# Fitting an antibody to a cold shock protein

How do you grip a surface where oily side chains sit among acids, bases and exposed backbone? Covering the oily parts is usually favorable, but each polar group stripped of water needs a new partner. That is the problem for this antibody Fv, whose target is a CspA-family cold shock protein from Bacteroidota. All structures and binding outcomes here come from computation, not measurement.

Target: MRIRGIVRYITLETGFWGIESEDGEKYIPVNMPEQLKNEGRQVEIEAETVGSMSGLQMWGQYVKVLSFET

Starting Fv: VH: QVQLVQSGAEVKKPGASVKVSCKGSGYNSTSYLDHWVRQAPGQRLEWIGEILAHFGYRKYNQKFKGRVTLTVDISASTAYMELSSLRSEDTAVYYCAREDTEEDPGKMIWGQGTLVTVSS VL: DVVMTQSPLSLPVTPGEPASISCRSSQSLLTSLGKNLLNWYLQKPGQSPQLLIYGASTRASGVPDRFSGSGSGTDFTLKISRVEAEDVGVYYCMQNLKSPLTFGQGTKVEIK

The prefixes H: and L: mark the binder's heavy and light chains, and unprefixed residues are the target's. Numbering is sequential along each chain. Each mutant is built on and compared with the reference, the best design so far.

## H:T101S

Is H:T101S beneficial, detrimental or neutral? It is predicted to be strongly detrimental, so the starting Fv remains the reference. In CDR-H3, H:Thr101 rests against Asn31 and forms a backbone-to-backbone hydrogen bond with Glu34. Serine lacks threonine's methyl group, which may support packing or loop shape, but the mutant cannot be placed reliably enough to tell.

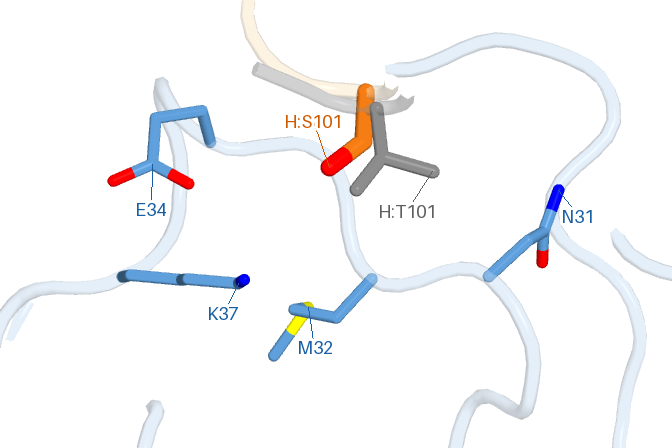
H:T101S near Asn31, Met32 and Glu34, with the old side chain gray, the new one orange and target residues blue. Throughout, dashed lines are the polar contacts of just the one model drawn; the text follows the consensus of the predictions, so the two can differ.

## H:P105L/L:L33F/L:L97R

Does binding go down after H:P105L/L:L33F/L:L97R? No, predicted binding goes up, and this becomes the reference. Where proline has no steady contact, H:Leu105 reaches a hydrophobic patch of Pro33, Val65, Leu66 and Phe68. In CDR-L1, L:Phe33 keeps leucine's contacts with Arg2, Glu44, Ile45 and Phe68, trading Glu46 for Ser67 and Glu69. In CDR-L3, L:Arg97 replaces a glancing touch on Leu66 with a salt bridge to Glu46. Any of the three could contribute.

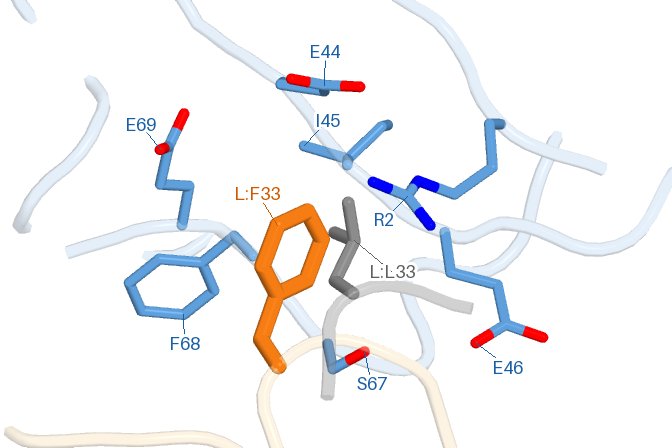
L:L33F beside Arg2, Glu44, Ile45 and Phe68.

## H:F55L

Would H:F55L help or hurt? It helps in the prediction and is carried forward. Both CDR-H2 residues lie against Phe16 and Tyr62 and make a backbone hydrogen bond to Tyr62. The smaller leucine may fit more comfortably, but the unchanged contacts do not explain the gain.

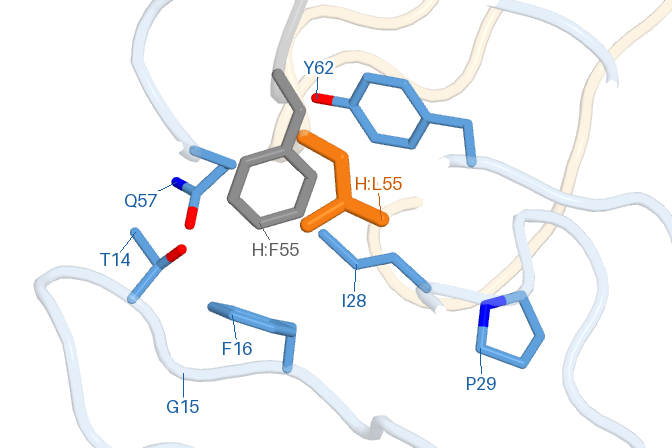
H:F55L beside Phe16, Ile28 and Tyr62.

## H:L55R/H:Y57E/L:S99P

Is H:L55R/H:Y57E/L:S99P expected to enhance or reduce affinity? It is expected to reduce it sharply, and the reference stands. H:Arg55 gains a salt bridge to Glu13 but leaves Phe16. H:Glu57 exchanges tyrosine's packing against Val30 and Val50 for contacts with Gly51 and Ser52, while L:Pro99 meets Glu48. The binder shifts, breaking the H:Glu50–Lys64 salt bridge and backbone bonds to Glu34 and Gln35. Charges may be poor replacements on this hydrophobic surface.

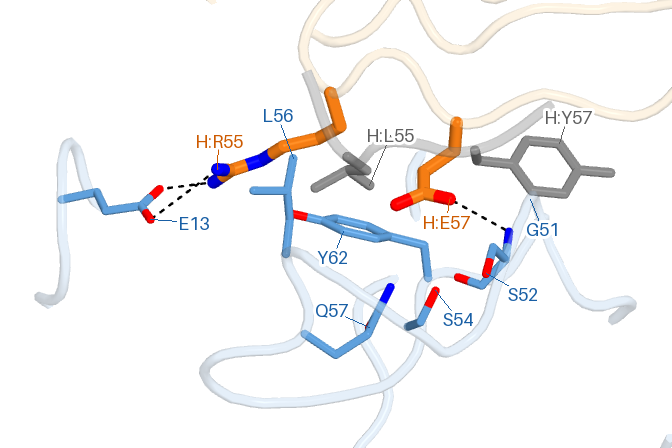
H:L55R/H:Y57E near Glu13, Ser52 and Tyr62, with the old binder laid onto the new pose.

## H:H54Q/H:L55F/L:R97L

Is H:H54Q/H:L55F/L:R97L likely to hurt the interaction? Yes, the model says it does, so it is dropped. H:Gln54 hydrogen-bonds to Thr14 and the Gly15 backbone, which histidine only brushes. However, H:Phe55 undoes the earlier gain and here lacks the Tyr62 backbone bond, while L:Leu97 forfeits salt bridges to Glu46 and Glu48. These losses plausibly outweigh the new bonds.

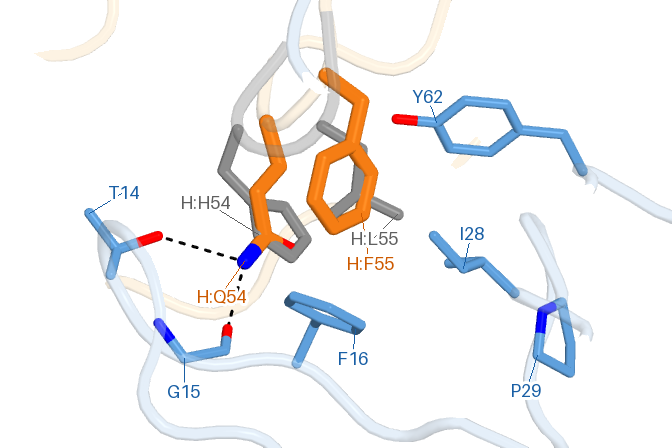
H:H54Q/H:L55F beside Thr14, Gly15, Phe16 and Tyr62.

## H:D104K/L:F33I

Which describes H:D104K/L:F33I: beneficial, detrimental or neutral? Very detrimental, by prediction. L:Ile33 holds Ser67, Phe68 and Glu69 but loses Arg2, Glu44 and Ile45, and neighboring L:Ser32 loses its hydrogen bond to Arg2. Isoleucine seems too short to span the site. H:Asp104 only grazes Gln35 and lysine finds no steady partner, though the charge reversal could still matter.

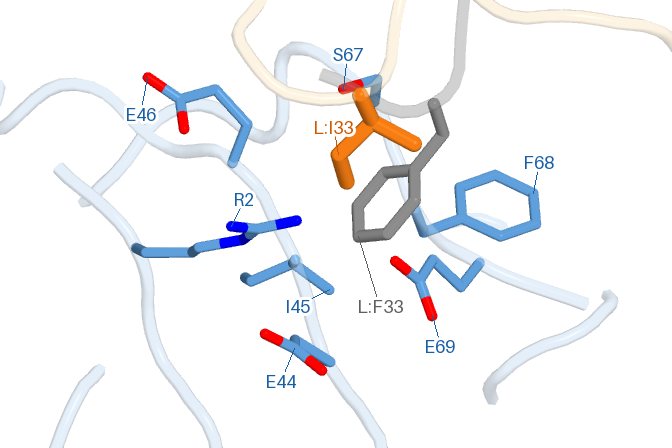
L:F33I near Arg2, Ile45, Ser67 and Phe68.

## H:E50Y/L:S99G

Does binding fall with H:E50Y/L:S99G? Yes, predicted binding falls steeply, with no dependable placement of the mutant. Tyrosine removes the charge that pairs H:Glu50 with Lys64 and adds bulk. Glycine may also loosen CDR-L3, where L:Ser99 skims the same lysine, so neither substitution can take the blame alone.

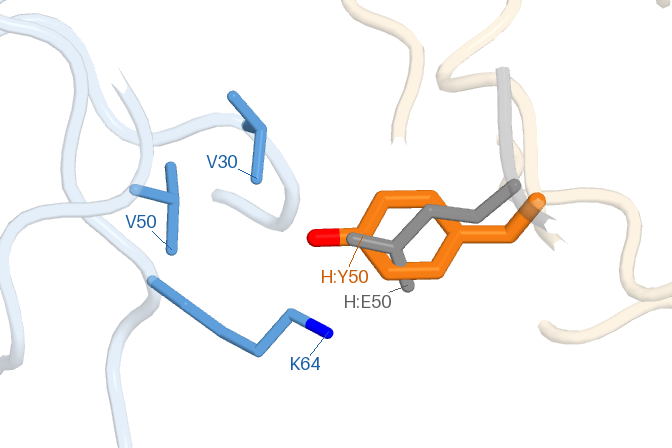
H:E50Y laid onto the earlier pose, near Val30, Val50 and Lys64.

## H:T101R/H:L105F/L:F33M

Would H:T101R/H:L105F/L:F33M help or hurt? It hurts the modelled interaction. H:Arg101 preserves the Glu34 backbone bond but brings a positive charge close to Lys37. H:Phe105 loses leucine's hold on the hydrophobic patch. L:Met33 keeps all the ring's partners, yet L:Ser32 stops packing against Arg2 and Glu46. Each is a possible cost.

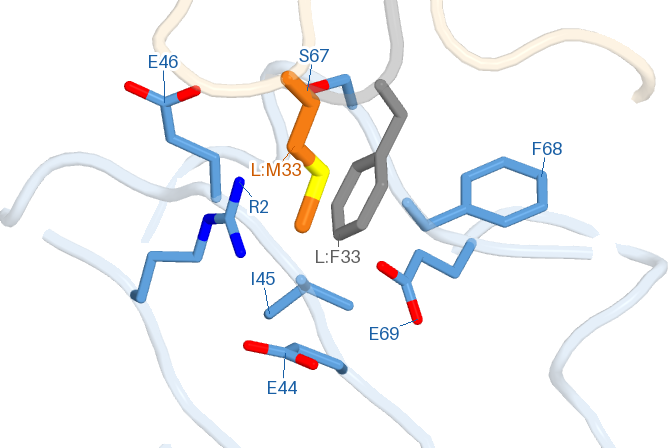
L:F33M beside Arg2, Glu46 and Phe68.

## L:F33S

Should L:F33S enhance or reduce affinity? A large reduction is expected. Phenylalanine spans from Arg2 to Glu69, whereas serine scarcely reaches Ser67. L:Thr31 also loses its hydrogen bond to Ser67, and L:Ser32 its packing, suggesting that the ring both covers the target and positions its own loop.

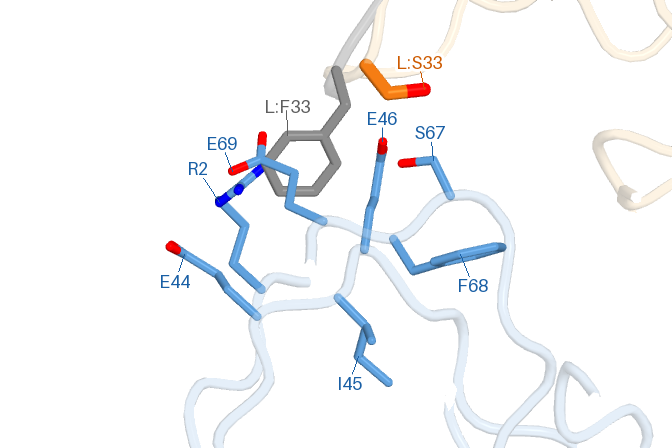
L:F33S near Arg2, Ser67 and Glu69.

## L:F33L

Is L:F33L likely to hurt? Yes, it is predicted to hurt badly. Leucine touches everything phenylalanine does, plus Glu46, but L:Ser32 loses its packing against Arg2 and Glu46 and its backbone bond to Ser67. Hydrophobicity alone seems insufficient here, and the flat ring may seat the loop better.

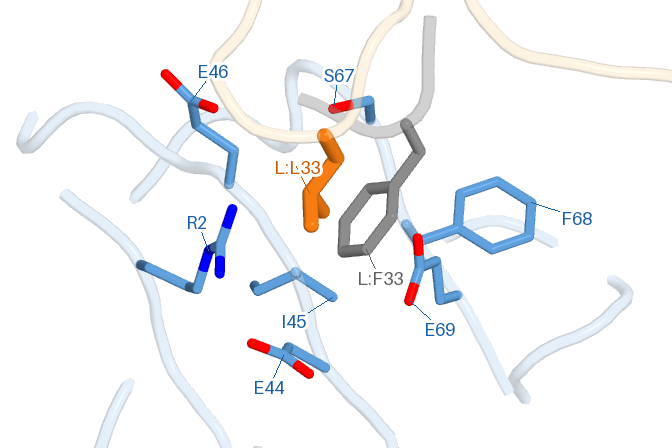
L:F33L beside Arg2, Glu46 and Ser67.

## H:L52Q/L:S99Y

Is H:L52Q/L:S99Y beneficial, detrimental or neutral? It is computed to be beneficial and becomes the reference. Where serine hardly meets Lys64, L:Tyr99 lies against Val50 and Lys64 and hydrogen-bonds to the lysine. A ring with a hydroxyl suits lysine's greasy stem and polar tip. H:Gln52 loosens leucine's contact with Val30, while H:Leu55 gains Ile28 and Val30, and H:Leu33 meets Lys64. Tyrosine is a tempting explanation, but its effect is not isolated.

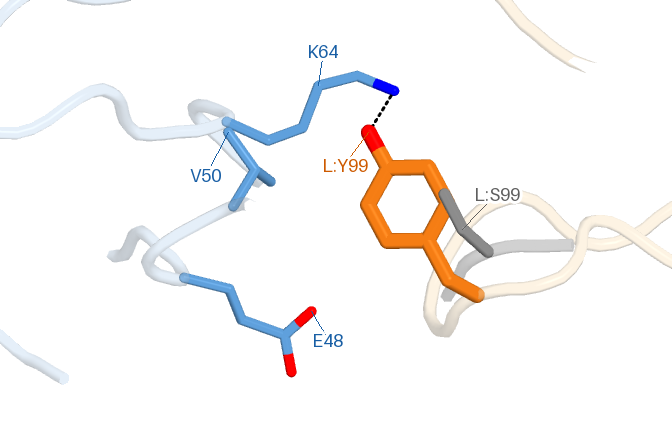
L:S99Y beside Glu48, Val50 and Lys64.

## L:K35R/L:T58N

Does binding drop after L:K35R/L:T58N? No, predicted binding stays about level, and the reference is unchanged. L:Arg35 retains lysine's charge and its contact with Ser67. In CDR-L2, neither L:Thr58 nor its replacement steadily touches the target. The H:Glu99–Lys64 salt bridge disappears without an evident net cost.

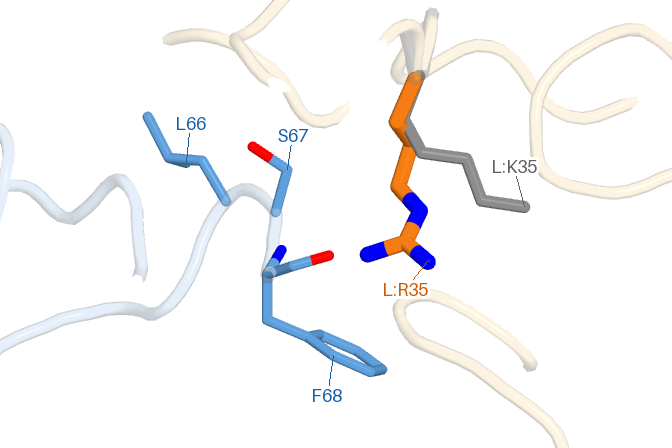
L:K35R near Leu66, Ser67 and Phe68.

## H:D104P

Would H:D104P help or hurt? It hurts greatly in the prediction, leaving no trustworthy bound arrangement. H:Asp104 has no steady target contact, so the cause is probably indirect. Proline restricts the backbone and removes its amide hydrogen, which could distort CDR-H3 right beside H:Leu105.

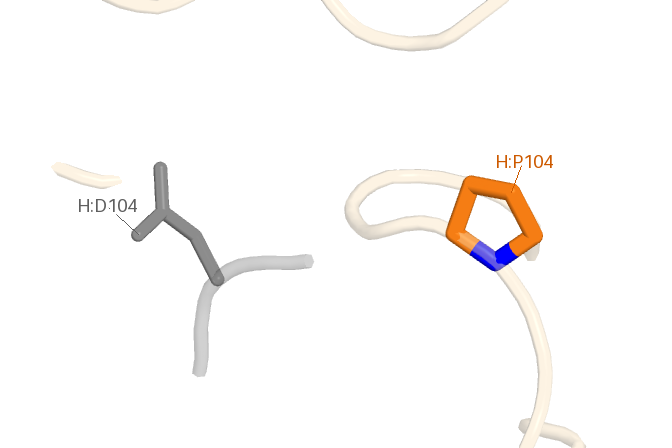
H:D104P laid onto the earlier pose, with no target residue close enough to draw.

## L:L101Y

Is L:L101Y expected to enhance or reduce affinity? Neither is expected, and it is not kept. Tyrosine adds a hydrogen bond to Lys64 from a CDR-L3 position with no steady contact before. That lysine already has several partners, so another may only repay the cost of displacing water.

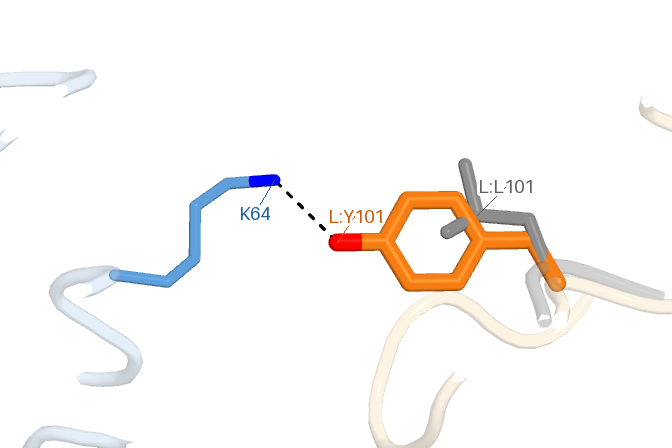
L:L101Y beside Lys64.

## H:T101S/L:F33L

Is H:T101S/L:F33L likely to hurt? Yes, modelled binding weakens. H:Ser101 keeps the hydrogen bonds to Met32 and Glu34 but loses packing against Asn31 and Met32, consistent with a role for threonine's methyl group. L:Leu33 trades Glu44 for Glu46, and L:Ser32 again loses its packing.

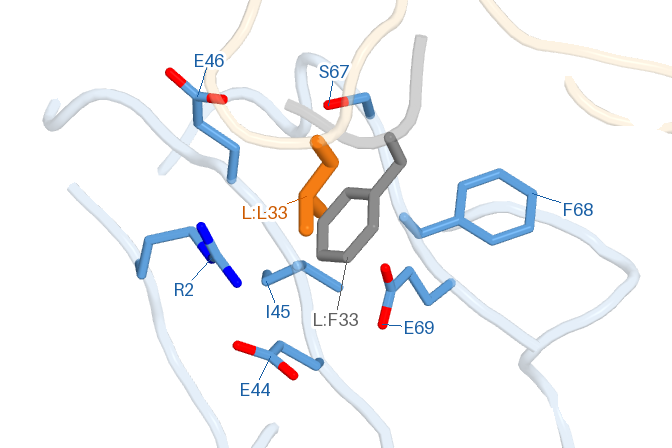
L:F33L near Arg2, Glu44 and Glu46.

## H:S31D/H:T101S/L:F33L

Is H:S31D/H:T101S/L:F33L beneficial, detrimental or neutral? The prediction is severely detrimental. In CDR-H1, H:Asp31 turns a hydrogen bond with Lys37 into a salt bridge. But the pose shifts, H:Ser101 loses the Met32 bond and H:Leu33 leaves Lys64, on top of the previous mutant's packing losses. In this background, aspartate appears to cost more in overall fit than its charge pair earns.

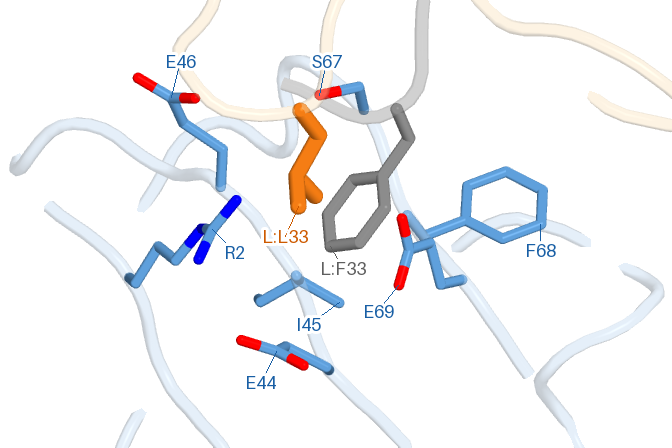
L:F33L beside Ile45, Glu46 and Phe68.

## H:H54K

Does binding go down with H:H54K? No, it is computed to stay roughly level, so histidine remains. Both residues rest against Thr14, and the hydrogen bond moves from the backbone of Gly15 to that of Thr14. This looks like an even exchange.

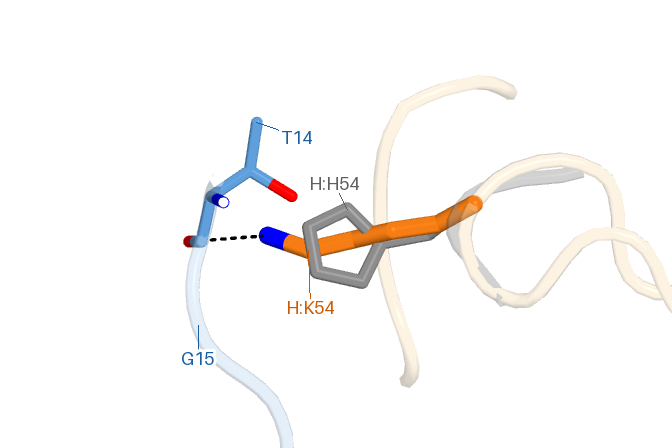
H:H54K beside Thr14 and Gly15.

## L:F33L/L:R97L

Would L:F33L/L:R97L help or hurt? It is predicted to hurt. L:Leu97 cannot keep arginine's salt bridge to Glu46, L:Leu33 loses Glu44, and L:Ser32 no longer nestles against Arg2 and Glu46. New heavy-chain contacts with Val30 and Glu34 apparently fail to compensate.

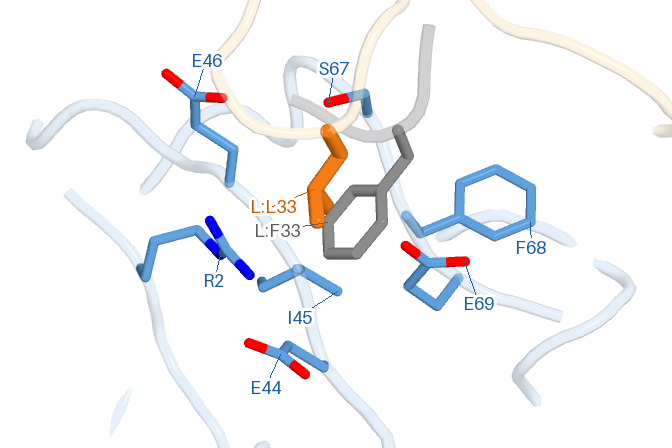
L:F33L among Arg2, Glu44, Glu46 and Phe68.

## The final design

The best design carries H:L52Q/H:F55L/H:P105L/L:L33F/L:L97R/L:S99Y. It is predicted to bind far better than the starting Fv, with a confidently modelled interface.

Final Fv: VH: QVQLVQSGAEVKKPGASVKVSCKGSGYNSTSYLDHWVRQAPGQRLEWIGEIQAHLGYRKYNQKFKGRVTLTVDISASTAYMELSSLRSEDTAVYYCAREDTEEDLGKMIWGQGTLVTVSS VL: DVVMTQSPLSLPVTPGEPASISCRSSQSLLTSFGKNLLNWYLQKPGQSPQLLIYGASTRASGVPDRFSGSGSGTDFTLKISRVEAEDVGVYYCMQNRKYPLTFGQGTKVEIK

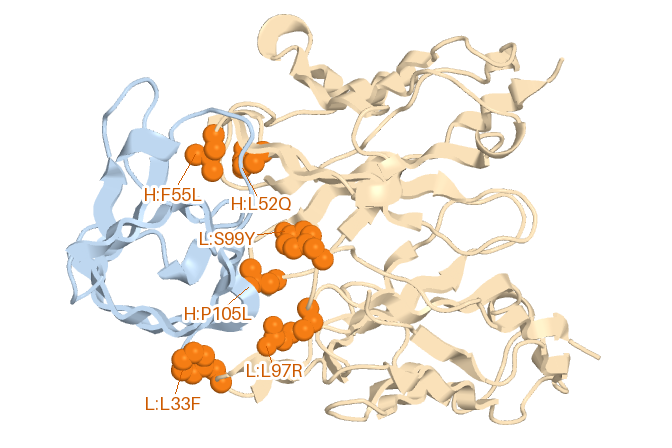
The final complex, with the target pale blue, the binder pale orange and side chains that differ from the start as orange spheres.

## What this target wants

The predictions most clearly favor L:Phe33, lying across Arg2, Glu44, Ile45 and Ser67 through Glu69, with L:Ser32 packed beside it. Elsewhere, aromatic bulk is not automatically preferred. Leucine beats phenylalanine at H:55, against Phe16 and Tyr62, and H:Leu105 covers the patch around Pro33 and Leu66. H:Tyr57 covers Val30 and Val50.

For the polar groups, the favored designs pair L:Arg97 with Glu46, surround Lys64 with H:Glu50 and L:Tyr99, and meet the backbone of Met32 and Glu34 with H:Thr101. Support for H:Glu50, H:Tyr57, H:Leu105, L:Arg97 and L:Tyr99 comes only from combined substitutions, so their individual worth is less certain.

The predictions argue against smaller side chains at L:33, serine at H:101 and proline at H:104, and more tentatively against charges at H:55 and H:57. They favor preserving packing and loop shape over adding a hydrogen bond or salt bridge that disturbs the fit.